Target, a putative exported protein from Cupriavidus (the sequence may be one domain of it): MTAGTLPRTEAVKSMQMLGRFFLCFVTALKCQYSSAHEKREFNPIPMASAMVMTNNQMLEFNTAGFGKTNHHVVPLEIITNTSTHIKVGDYNFDGALDFCISYVDEGKRTYTINRIFIFSKSTMTFEEIFPNCGDEFINLKVDVARRRLISTYSLGNVAMRCSTKPRVKS
Starting binder, a 67-residue minibinder: NFYDNMTDEQREVLLDILRQAVKDKKKVRLSVDDEGWLDISQKPLDDDSPIDEEDAEGIPSIKLTNQ

This is the structural model for those sequences.
Amino acid sequence: MTAGTLPRTEAVKSMQMLGRFFLCFVTALKCQYSSAHEKREFNPIPMASAMVMTNNQMLEFNTAGFGKTNHHVVPLEIITNTSTHIKVGDYNFDGALDFCISYVDEGKRTYTINRIFIFSKSTMTFEEIFPNCGDEFINLKVDVARRRLISTYSLGNVAMRCSTKPRVKS
Amino acid sequence: NFYDNMTDEQREVLLDILRQAVKDKKKVRLSVDDEGWLDISQKPLDDDSPIDEEDAEGIPSIKLTNQ
């Protein structure tokens, strides 16, 4: 055991440094979870409620209304550090609120991938829709005036645009 | 005209769409919009009605190079 000043000063500095490392490590873990976790609550229609939560591993959505509740979990395969976002809107132009999850694909080109989930009044839950051409809604634009979902994709080196008229879910 | 300014790869994509339209007994109309996209509309071969926006449903547009 060294001089009294050294043990106390060293212990305080070591505990502060260790606490700072632990706090930074815990804070970094919480920031990682927080940045990958997003939540939205909304009413798809006046008498129903929805809660949507997502991270890079899964999408979860719950609905309640008319004496029914529904719970769904959809696996996501977003492996990168890309943040997943939730947007609420009317994506099939039927007056009910739907949701879209989006994230950036860091491949050769930076694309925004969109997955669109339409509220179905008959099932009281959300159903995923897909574009009429291409595999995914890439760089989605919502054309309200024409009631169309506009997305792009690449076929080899050729840039393509897809226009989708979403079906109304009743 | 737009065809002369297309790349060989763009022409092949267009030709594939046209071949499929022939198989499906569709007539095809082509137009270029003000953003430089080649829009493709299809109708059944025996339908004489005017082309509308529904006739382009689900048919991709091709971005023209150096529009």
């Amino acid at each position: 055991m060294t001089a009294g000043t050294l043990p106390r000063t060293e212990a305080v500095k070591s505990m502060q440094m260790l606490g700072r490392f632990f706090l930074c490590f815990v804070t970094a873990l919480k920031c990682q979870y927080s940045s990958a976790h997003e939540k939205r609550e909304f009413n798809p229609i006046p008498m129903a409620s929805a809660m949507v939560m997502t991270n890079n591993q899964m999408l979860e959505f719950n609905t309640a209304g008319f004496g029914k509740t529904n719970h769904h979990v959809v696996p996501l395969e977003i492996i990168t550090n890309t943040s997943t976002h939730i947007k609420v809107g009317d994506y099939n132009f039927d007056g009910a609120l739907d949701f879209c999850i989006s994230y950036v694909d860091e491949g050769k080109r930076t694309y925004t991938i969109n997955r669109i989930f339409i509220f179905s009044k008959s099932t009281m839950t959300f159903e995923e829709i897909f574009p009429n051409c291409g595999d995914e809604f890439i760089n989605l634009k919502v054309d309200v005036a024409r009631r169309r979902l506009i997305s792009t994709y690449s076929l080899g080196n050729v840039a393509m645009r897809c226009s989708t008229k979403p079906r109304v879910k009743s | 005209n737009f065809y002369d300014n297309m790349t060989d790869e763009q022409r092949e994509v267009l030709l594939d769409i046209l071949r499929q339209a022939v198989k499906d007994k569709k007539k095809v109309r082509l137009s270029v919009d003000d953003e430089g996209w080649l829009d493709i509309s299809q109708k059944p071969l025996d339908d004489d009605s005017p082309i509308d926006e529904e006739d382009a449903e689900g048919i991709p547009s091709i971005k023209l190079t150096n529009q």

The site on the target was built mostly from strands, with Arg148, Tyr153, Leu155 and the run from Val158 to Thr164, plus loop residues Asn132, Cys133, Gly156, Asn157 and Lys165. It mixed a nonpolar patch (Leu155, Val158, Met160) with positive charge (Arg148, Arg161, Lys165). In the starting design, the binder's helix 1 laid Glu9, Gln10 and Val13 over Asn157, Val158 and the nonpolar patch. Its strand 3 paired with the target strand through the backbones of Ser61 and Lys63, while Asp33, Glu35 and Asp39 formed salt bridges with the target's Arg161. An acidic loop, residues 53 to 57, faced Arg146 and Arg148.

Structures and outcomes alike were computed, not measured: a model generated each interface, and scoring it gave the predicted effect on binding. Whether any of these designs binds is unknown. Each step was compared with the reference, the best design up to that point.

The first step put aspartate in place of Glu54, in the acidic loop. This swap was expected to enhance affinity, and it became the reference. Glu54 had only grazed the target's Arg148 and Lys165, whereas the backbone of Asp54 hydrogen-bonded to Lys165. The shorter acid may have let the loop settle better while keeping its negative charge near two positive residues.

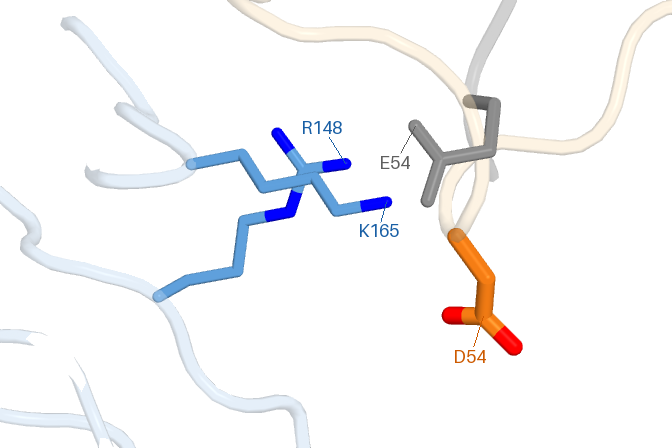
Aspartate in place of Glu54, in orange over the old side chain in gray, with the target's Arg148 and Lys165 in blue. In every panel, a dashed line is a polar contact in that particular model; a bond that most other predictions lack is treated as absent in the text.

Next came a pair: phenylalanine in place of Trp37 on strand 2, and proline in place of Lys63 on strand 3. Together they were expected to reduce affinity strongly, so the reference stayed. Phe37 kept its packing on Arg161 but lost Met160. Pro63 packed on Val158, Ala159 and Met160, yet the backbone pairing with Ala159 was gone. Proline has no backbone N-H to offer a strand partner, which probably hurt, though the two swaps were not separated.

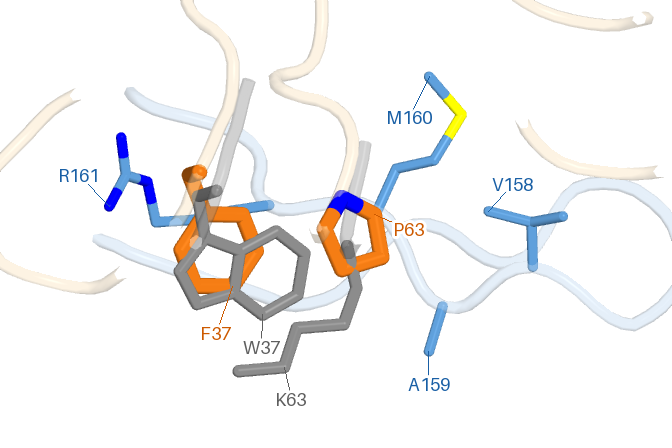
Phenylalanine in place of Trp37 and proline in place of Lys63, near the target's Val158, Ala159, Met160 and Arg161.

Leucine in place of Ile62, on strand 3, was expected to reduce affinity and was not kept. Both side chains packed on the target's Met160, so nonpolar contact alone did not separate them. The neighboring Lys63 lost its backbone hydrogen bond with Ala159, and the differently branched side chain may have disturbed that pairing.

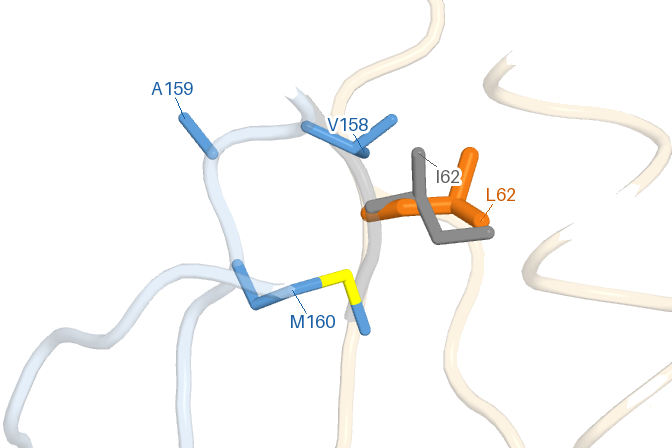
Leucine in place of Ile62, near the target's Val158, Ala159 and Met160.

Two swaps were then made at once, alanine in place of Gln10 on helix 1 and arginine in place of Glu35 in a loop. Affinity was expected to stay about the same, and the reference did not change. Ala10 still packed on Val158. Arg35 gave up the salt bridge with the target's Arg161 and found no steady partner. Asp33 and Asp39 still held Arg161, which may have softened the loss.

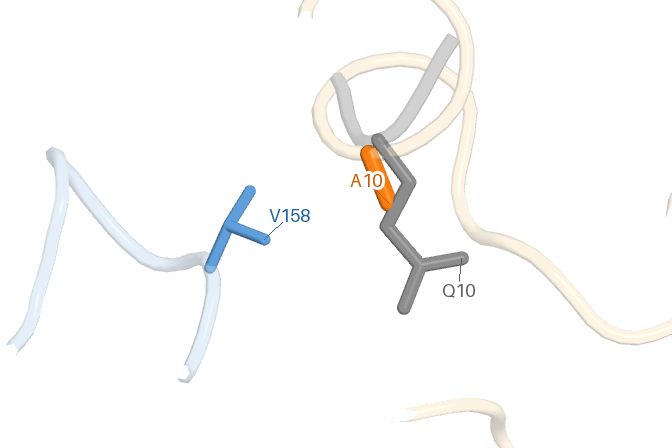
Alanine in place of Gln10, near the target's Val158.

With asparagine in place of Asp39, on strand 2, the design was expected to have reduced affinity, and the reference was retained. Asp39 had made a salt bridge with the target's Arg161, and Asn39 made a hydrogen bond to it instead. The likely cost was the negative charge, since asparagine is similar in size but neutral.

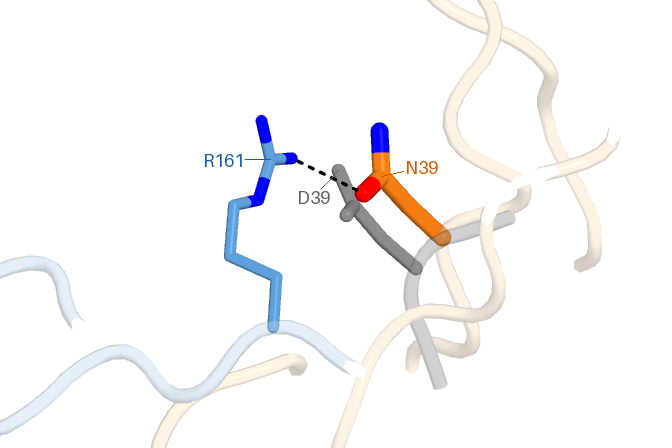
Asparagine in place of Asp39, near the target's Arg161.

Isoleucine in place of Val13, on helix 1, was predicted to leave affinity about where it was, so it was not carried forward. Both residues packed on Leu155, Val158 and Met160. One extra carbon on an already nonpolar side chain apparently added little here.

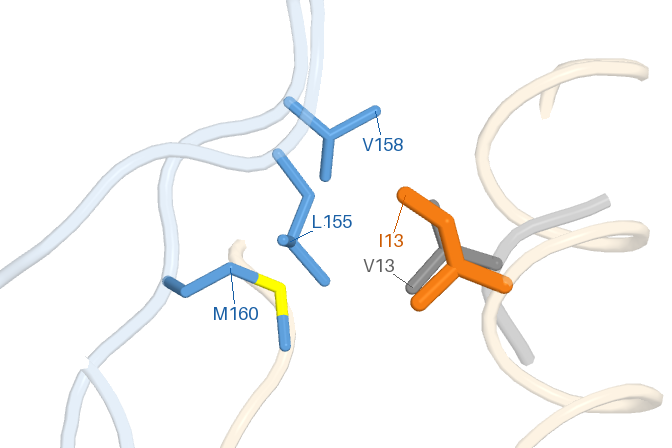
Isoleucine in place of Val13, near the target's Leu155, Val158 and Met160.

The following step placed leucine at Ile59, where strand 3 runs beside the target's Ser163. A strong reduction in affinity was expected, and the reference stood. Ile59 had paired backbone to backbone with Ser163, while Leu59 only grazed Arg161 and Ser163. Losing that strand contact may have contributed, even though the swap kept the residue nonpolar.

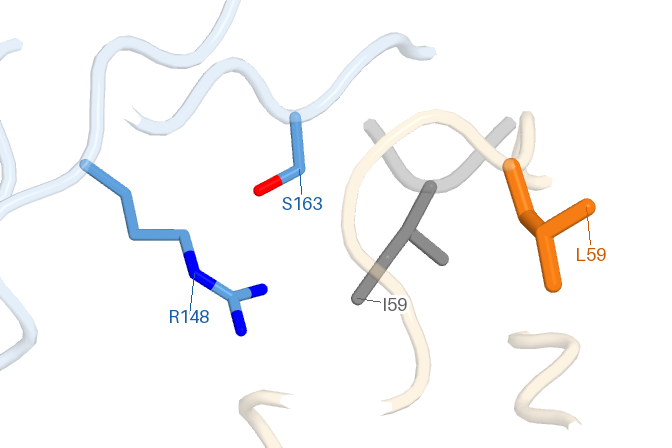
Leucine in place of Ile59, near the target's Arg148 and Ser163.

Proline in place of Glu9, on helix 1, was expected to reduce affinity and was dropped. The side chain of Glu9 had hydrogen-bonded to the backbone of the target's Asn157 and packed on Asn157 and Val158. Pro9 only skimmed Val158. Its side chain cannot hydrogen-bond, which plausibly explains part of the loss.

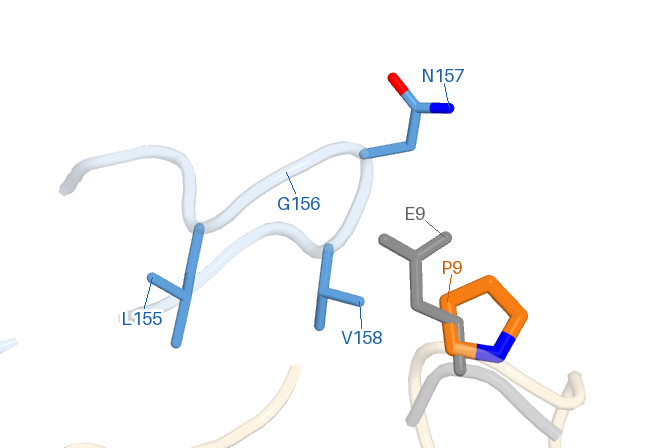
Proline in place of Glu9, near the target's Leu155, Gly156, Asn157 and Val158.

Lysine in place of Ile17, further along helix 1, was expected to reduce affinity strongly, leaving the reference as it was. Ile17 had touched Met160 only lightly, and Lys17 made no steady contact with the target. A charged side chain probably suits the edge of this nonpolar patch poorly.

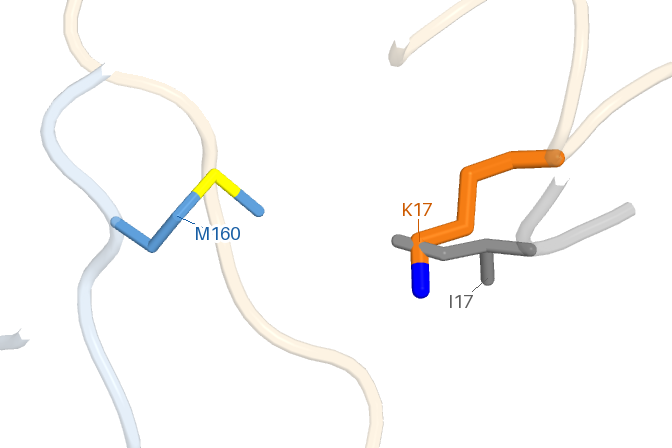
Lysine in place of Ile17, near the target's Met160.

A double swap followed, leucine in place of Ile17 and tyrosine in place of Glu57 in the loop. The pair was expected to reduce affinity and was not adopted. Leu17 touched Met160 as lightly as before. Tyr57 gained packing on Asn132, Thr164 and Lys165, and hydrogen bonds to Asn132 and the backbone of Lys165, but the backbone pairing of residue 57 with Lys165 disappeared. That loss may have outweighed the new contacts, though Leu17 could also share the blame.

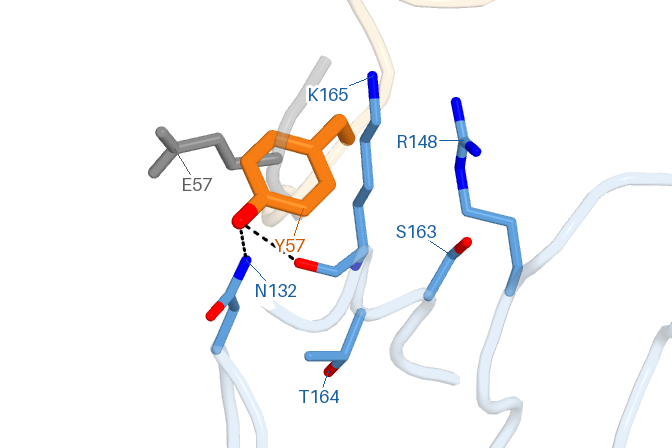
Tyrosine in place of Glu57, near the target's Asn132, Arg148, Ser163, Thr164 and Lys165.

Threonine in place of Gln10 was combined with glutamate in place of Lys63. The result was expected to bind much more weakly, a strong reduction in affinity, and the reference held. Thr10 still packed on Val158; Glu63 kept the backbone pairing with Ala159 and even packed on it. The contacts do not explain the drop, nor does the step show which swap caused it.

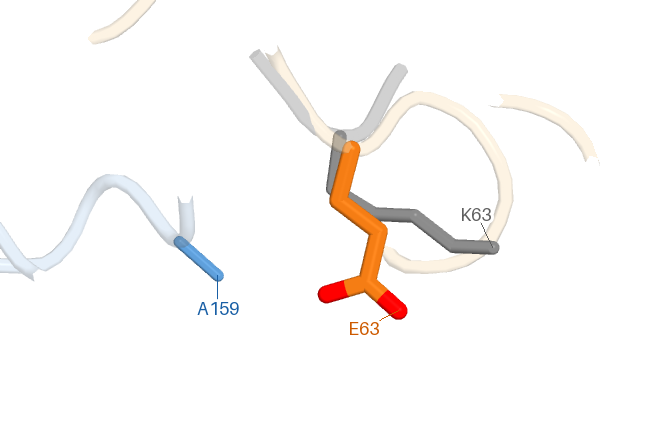
Glutamate in place of Lys63, near the target's Ala159.

Leucine in place of Glu57, this time on its own, was expected to reduce affinity and was set aside. Leu57 packed on Arg148, Ser163 and Lys165, but the backbone hydrogen bonds of residue 57 to Asn132 and Lys165 were lost. As with tyrosine, more side-chain contact did not make up for the missing backbone pairing, the likelier source of the loss.

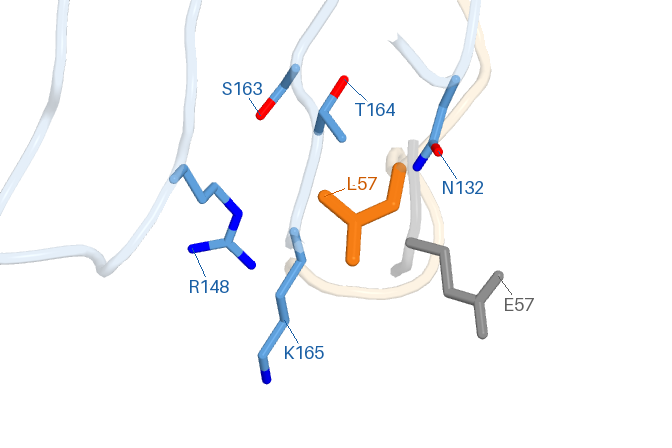
Leucine in place of Glu57, near the target's Asn132, Arg148, Ser163, Thr164 and Lys165.

Arginine in place of Glu9 came next, and it was expected to reduce affinity strongly, so the reference was unchanged. Arg9 only brushed Gly156 and Val158. The hydrogen bond from the Glu9 side chain to the backbone of Asn157 was gone, as it was with proline, and this may be part of the reason.

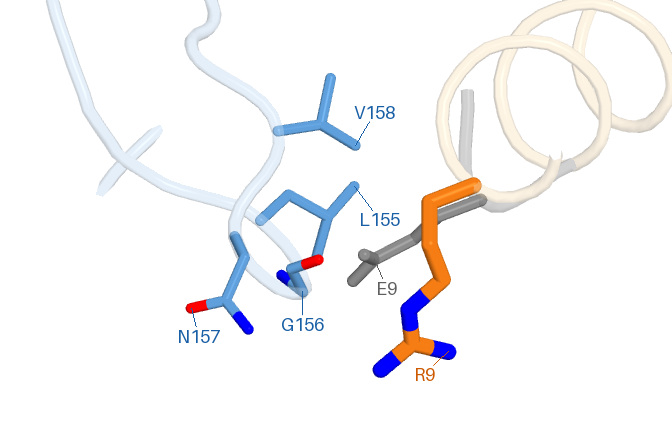
Arginine in place of Glu9, near the target's Leu155, Gly156, Asn157 and Val158.

Two loop swaps were tried together: arginine in place of Glu53 and aspartate in place of Glu57. They were expected to reduce affinity, and neither was carried forward. Glu53 had made a salt bridge with the target's Arg146, and Arg53 set a like charge close to it. Asp57 gained a salt bridge with Arg148 but lost the backbone bonds to Asn132 and Lys165. Repulsion at Arg146 is a likely contributor, though the step cannot divide the loss between the swaps.

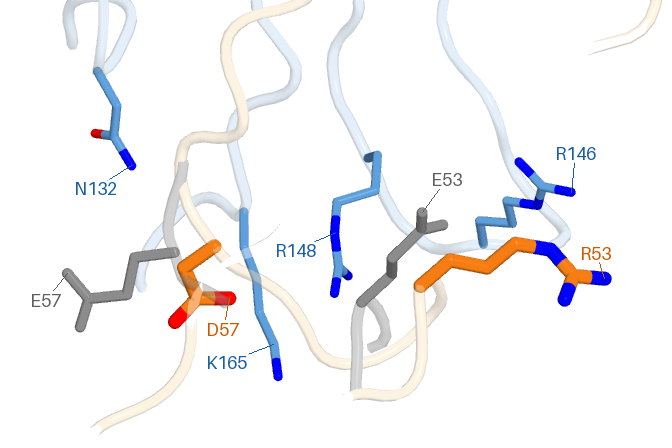
Aspartate in place of Glu57 and arginine in place of Glu53, near the target's Asn132, Arg146, Arg148 and Lys165.

Asparagine in place of Glu9 was paired with tyrosine in place of Lys63. Affinity was expected to be strongly reduced, and the reference remained. Asn9 barely met Asn157 and Val158, perhaps because it is shorter than glutamate. Tyr63 kept its backbone pairing with Ala159 and added packing there, so its contacts show no fault, but its share of the loss is unknown.

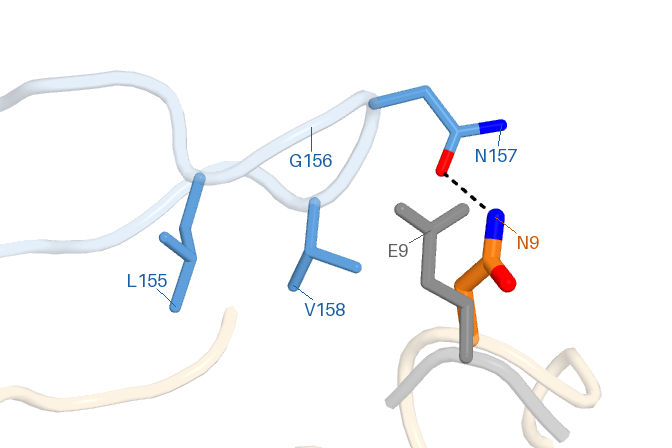
Asparagine in place of Glu9, near the target's Leu155, Gly156, Asn157 and Val158.

Threonine in place of Ser41, on strand 2, was expected to enhance affinity and became the new reference. Neither residue had a steady contact with the target, so the interface does not explain the gain. Threonine generally favors strands more than serine does, and an effect within the binder is possible.

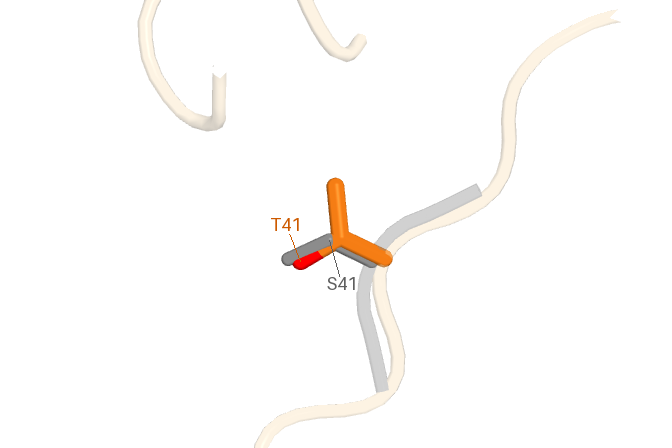
Threonine in place of Ser41, with no target residue close enough to be drawn.

On that reference, asparagine in place of Gln10 was expected to reduce affinity strongly, and it was rejected. Asn10 still packed on Val158, and Glu9 and Glu53 even gained polar contacts with Asn157 and Arg146. The loop lost backbone hydrogen bonds to Arg148 and Lys165, but so had the roughly neutral alanine design, so the contacts leave this result unexplained.

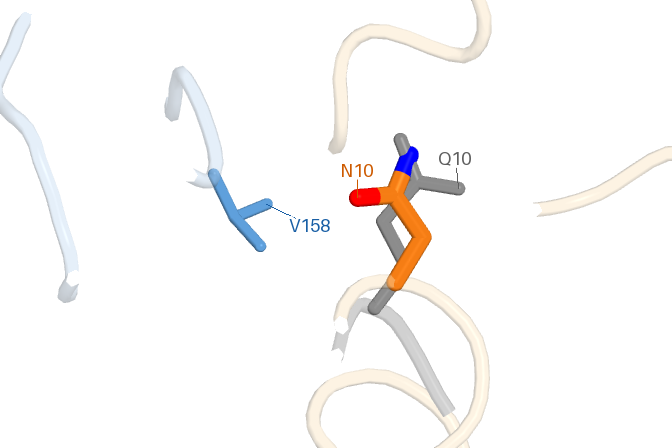
Asparagine in place of Gln10, near the target's Val158.

Arginine in place of Glu9 returned, now alongside glutamine in place of Pro60 on strand 3. The pair was expected to enhance affinity and was carried forward as the reference. Arg9 packed on Val158. Gln60 kept the contact with Cys133 and added a hydrogen bond to Tyr153, while Asp55 gained a salt bridge with Lys165. The polar side chain at 60 may have helped, but it was never tested without Arg9.

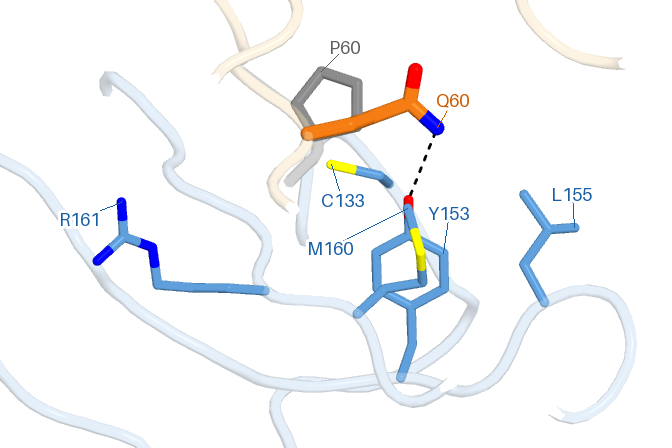
Glutamine in place of Pro60, near the target's Cys133, Tyr153, Leu155, Met160 and Arg161.

Phenylalanine in place of Ile59 was expected to reduce affinity strongly, and the reference was kept. Phe59 retained the backbone pairing with Ser163 and packed on it, unlike the earlier leucine, so that bond alone is not enough. Gln60 lost its packing on Cys133 and Asp55 its salt bridge with Lys165; the bulkier ring may have pushed these neighbors out of place.

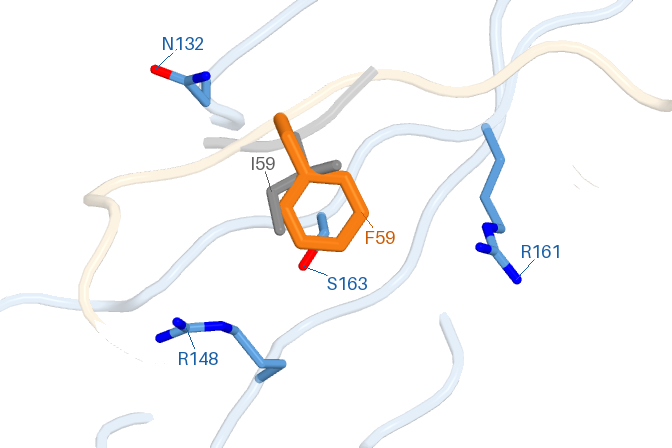
Phenylalanine in place of Ile59, near the target's Asn132, Arg148, Arg161 and Ser163.

The best design overall therefore carried Arg9, Thr41, Asp54 and Gln60, and its affinity was expected to be strongly enhanced relative to the start: NFYDNMTDRQREVLLDILRQAVKDKKKVRLSVDDEGWLDITQKPLDDDSPIDEDDAEGIQSIKLTNQ

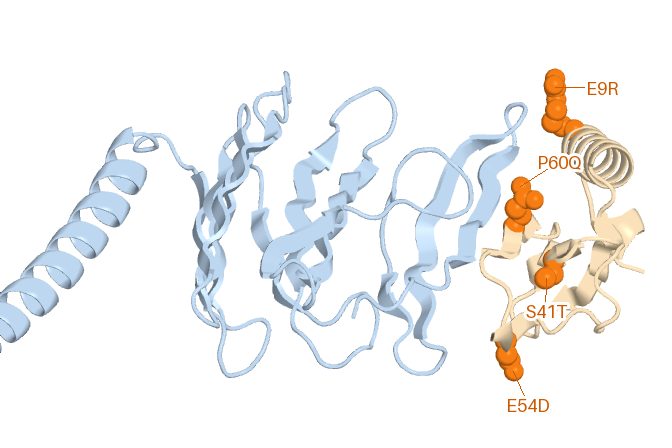
The whole final complex, with the target in pale blue, the binder in pale orange and the side chains that differ from the start as orange spheres.

The predictions favored a binder that pairs its strand 3 with the target strand and surrounds Arg161 with acid. Position 59 wanted isoleucine, since both leucine and phenylalanine lost strongly, and 62 preferred isoleucine to leucine. Asp39 was better charged than neutral, and Asp33 shared Arg161 with it. Position 57 did best as glutamate: all three replacements lost the backbone pairing with Lys165, though only leucine was tested alone. Aspartate suited 54, and a positive charge at 53 is best avoided near Arg146.

On the helix, position 13 accepted valine or isoleucine, and 17 called for a nonpolar residue rather than lysine. Gln10 was the safe choice, as asparagine failed alone while alanine was tolerated beside another swap. Position 9 depended on its setting: arginine failed alone but was part of a gain with Gln60, on a reference that already had Thr41. Every swap at Lys63, and the one at Trp37, came in a pair that lost strongly, so keeping both residues is prudent rather than proven. Thr41 is a reminder that a predicted gain can come from a residue that does not touch the target.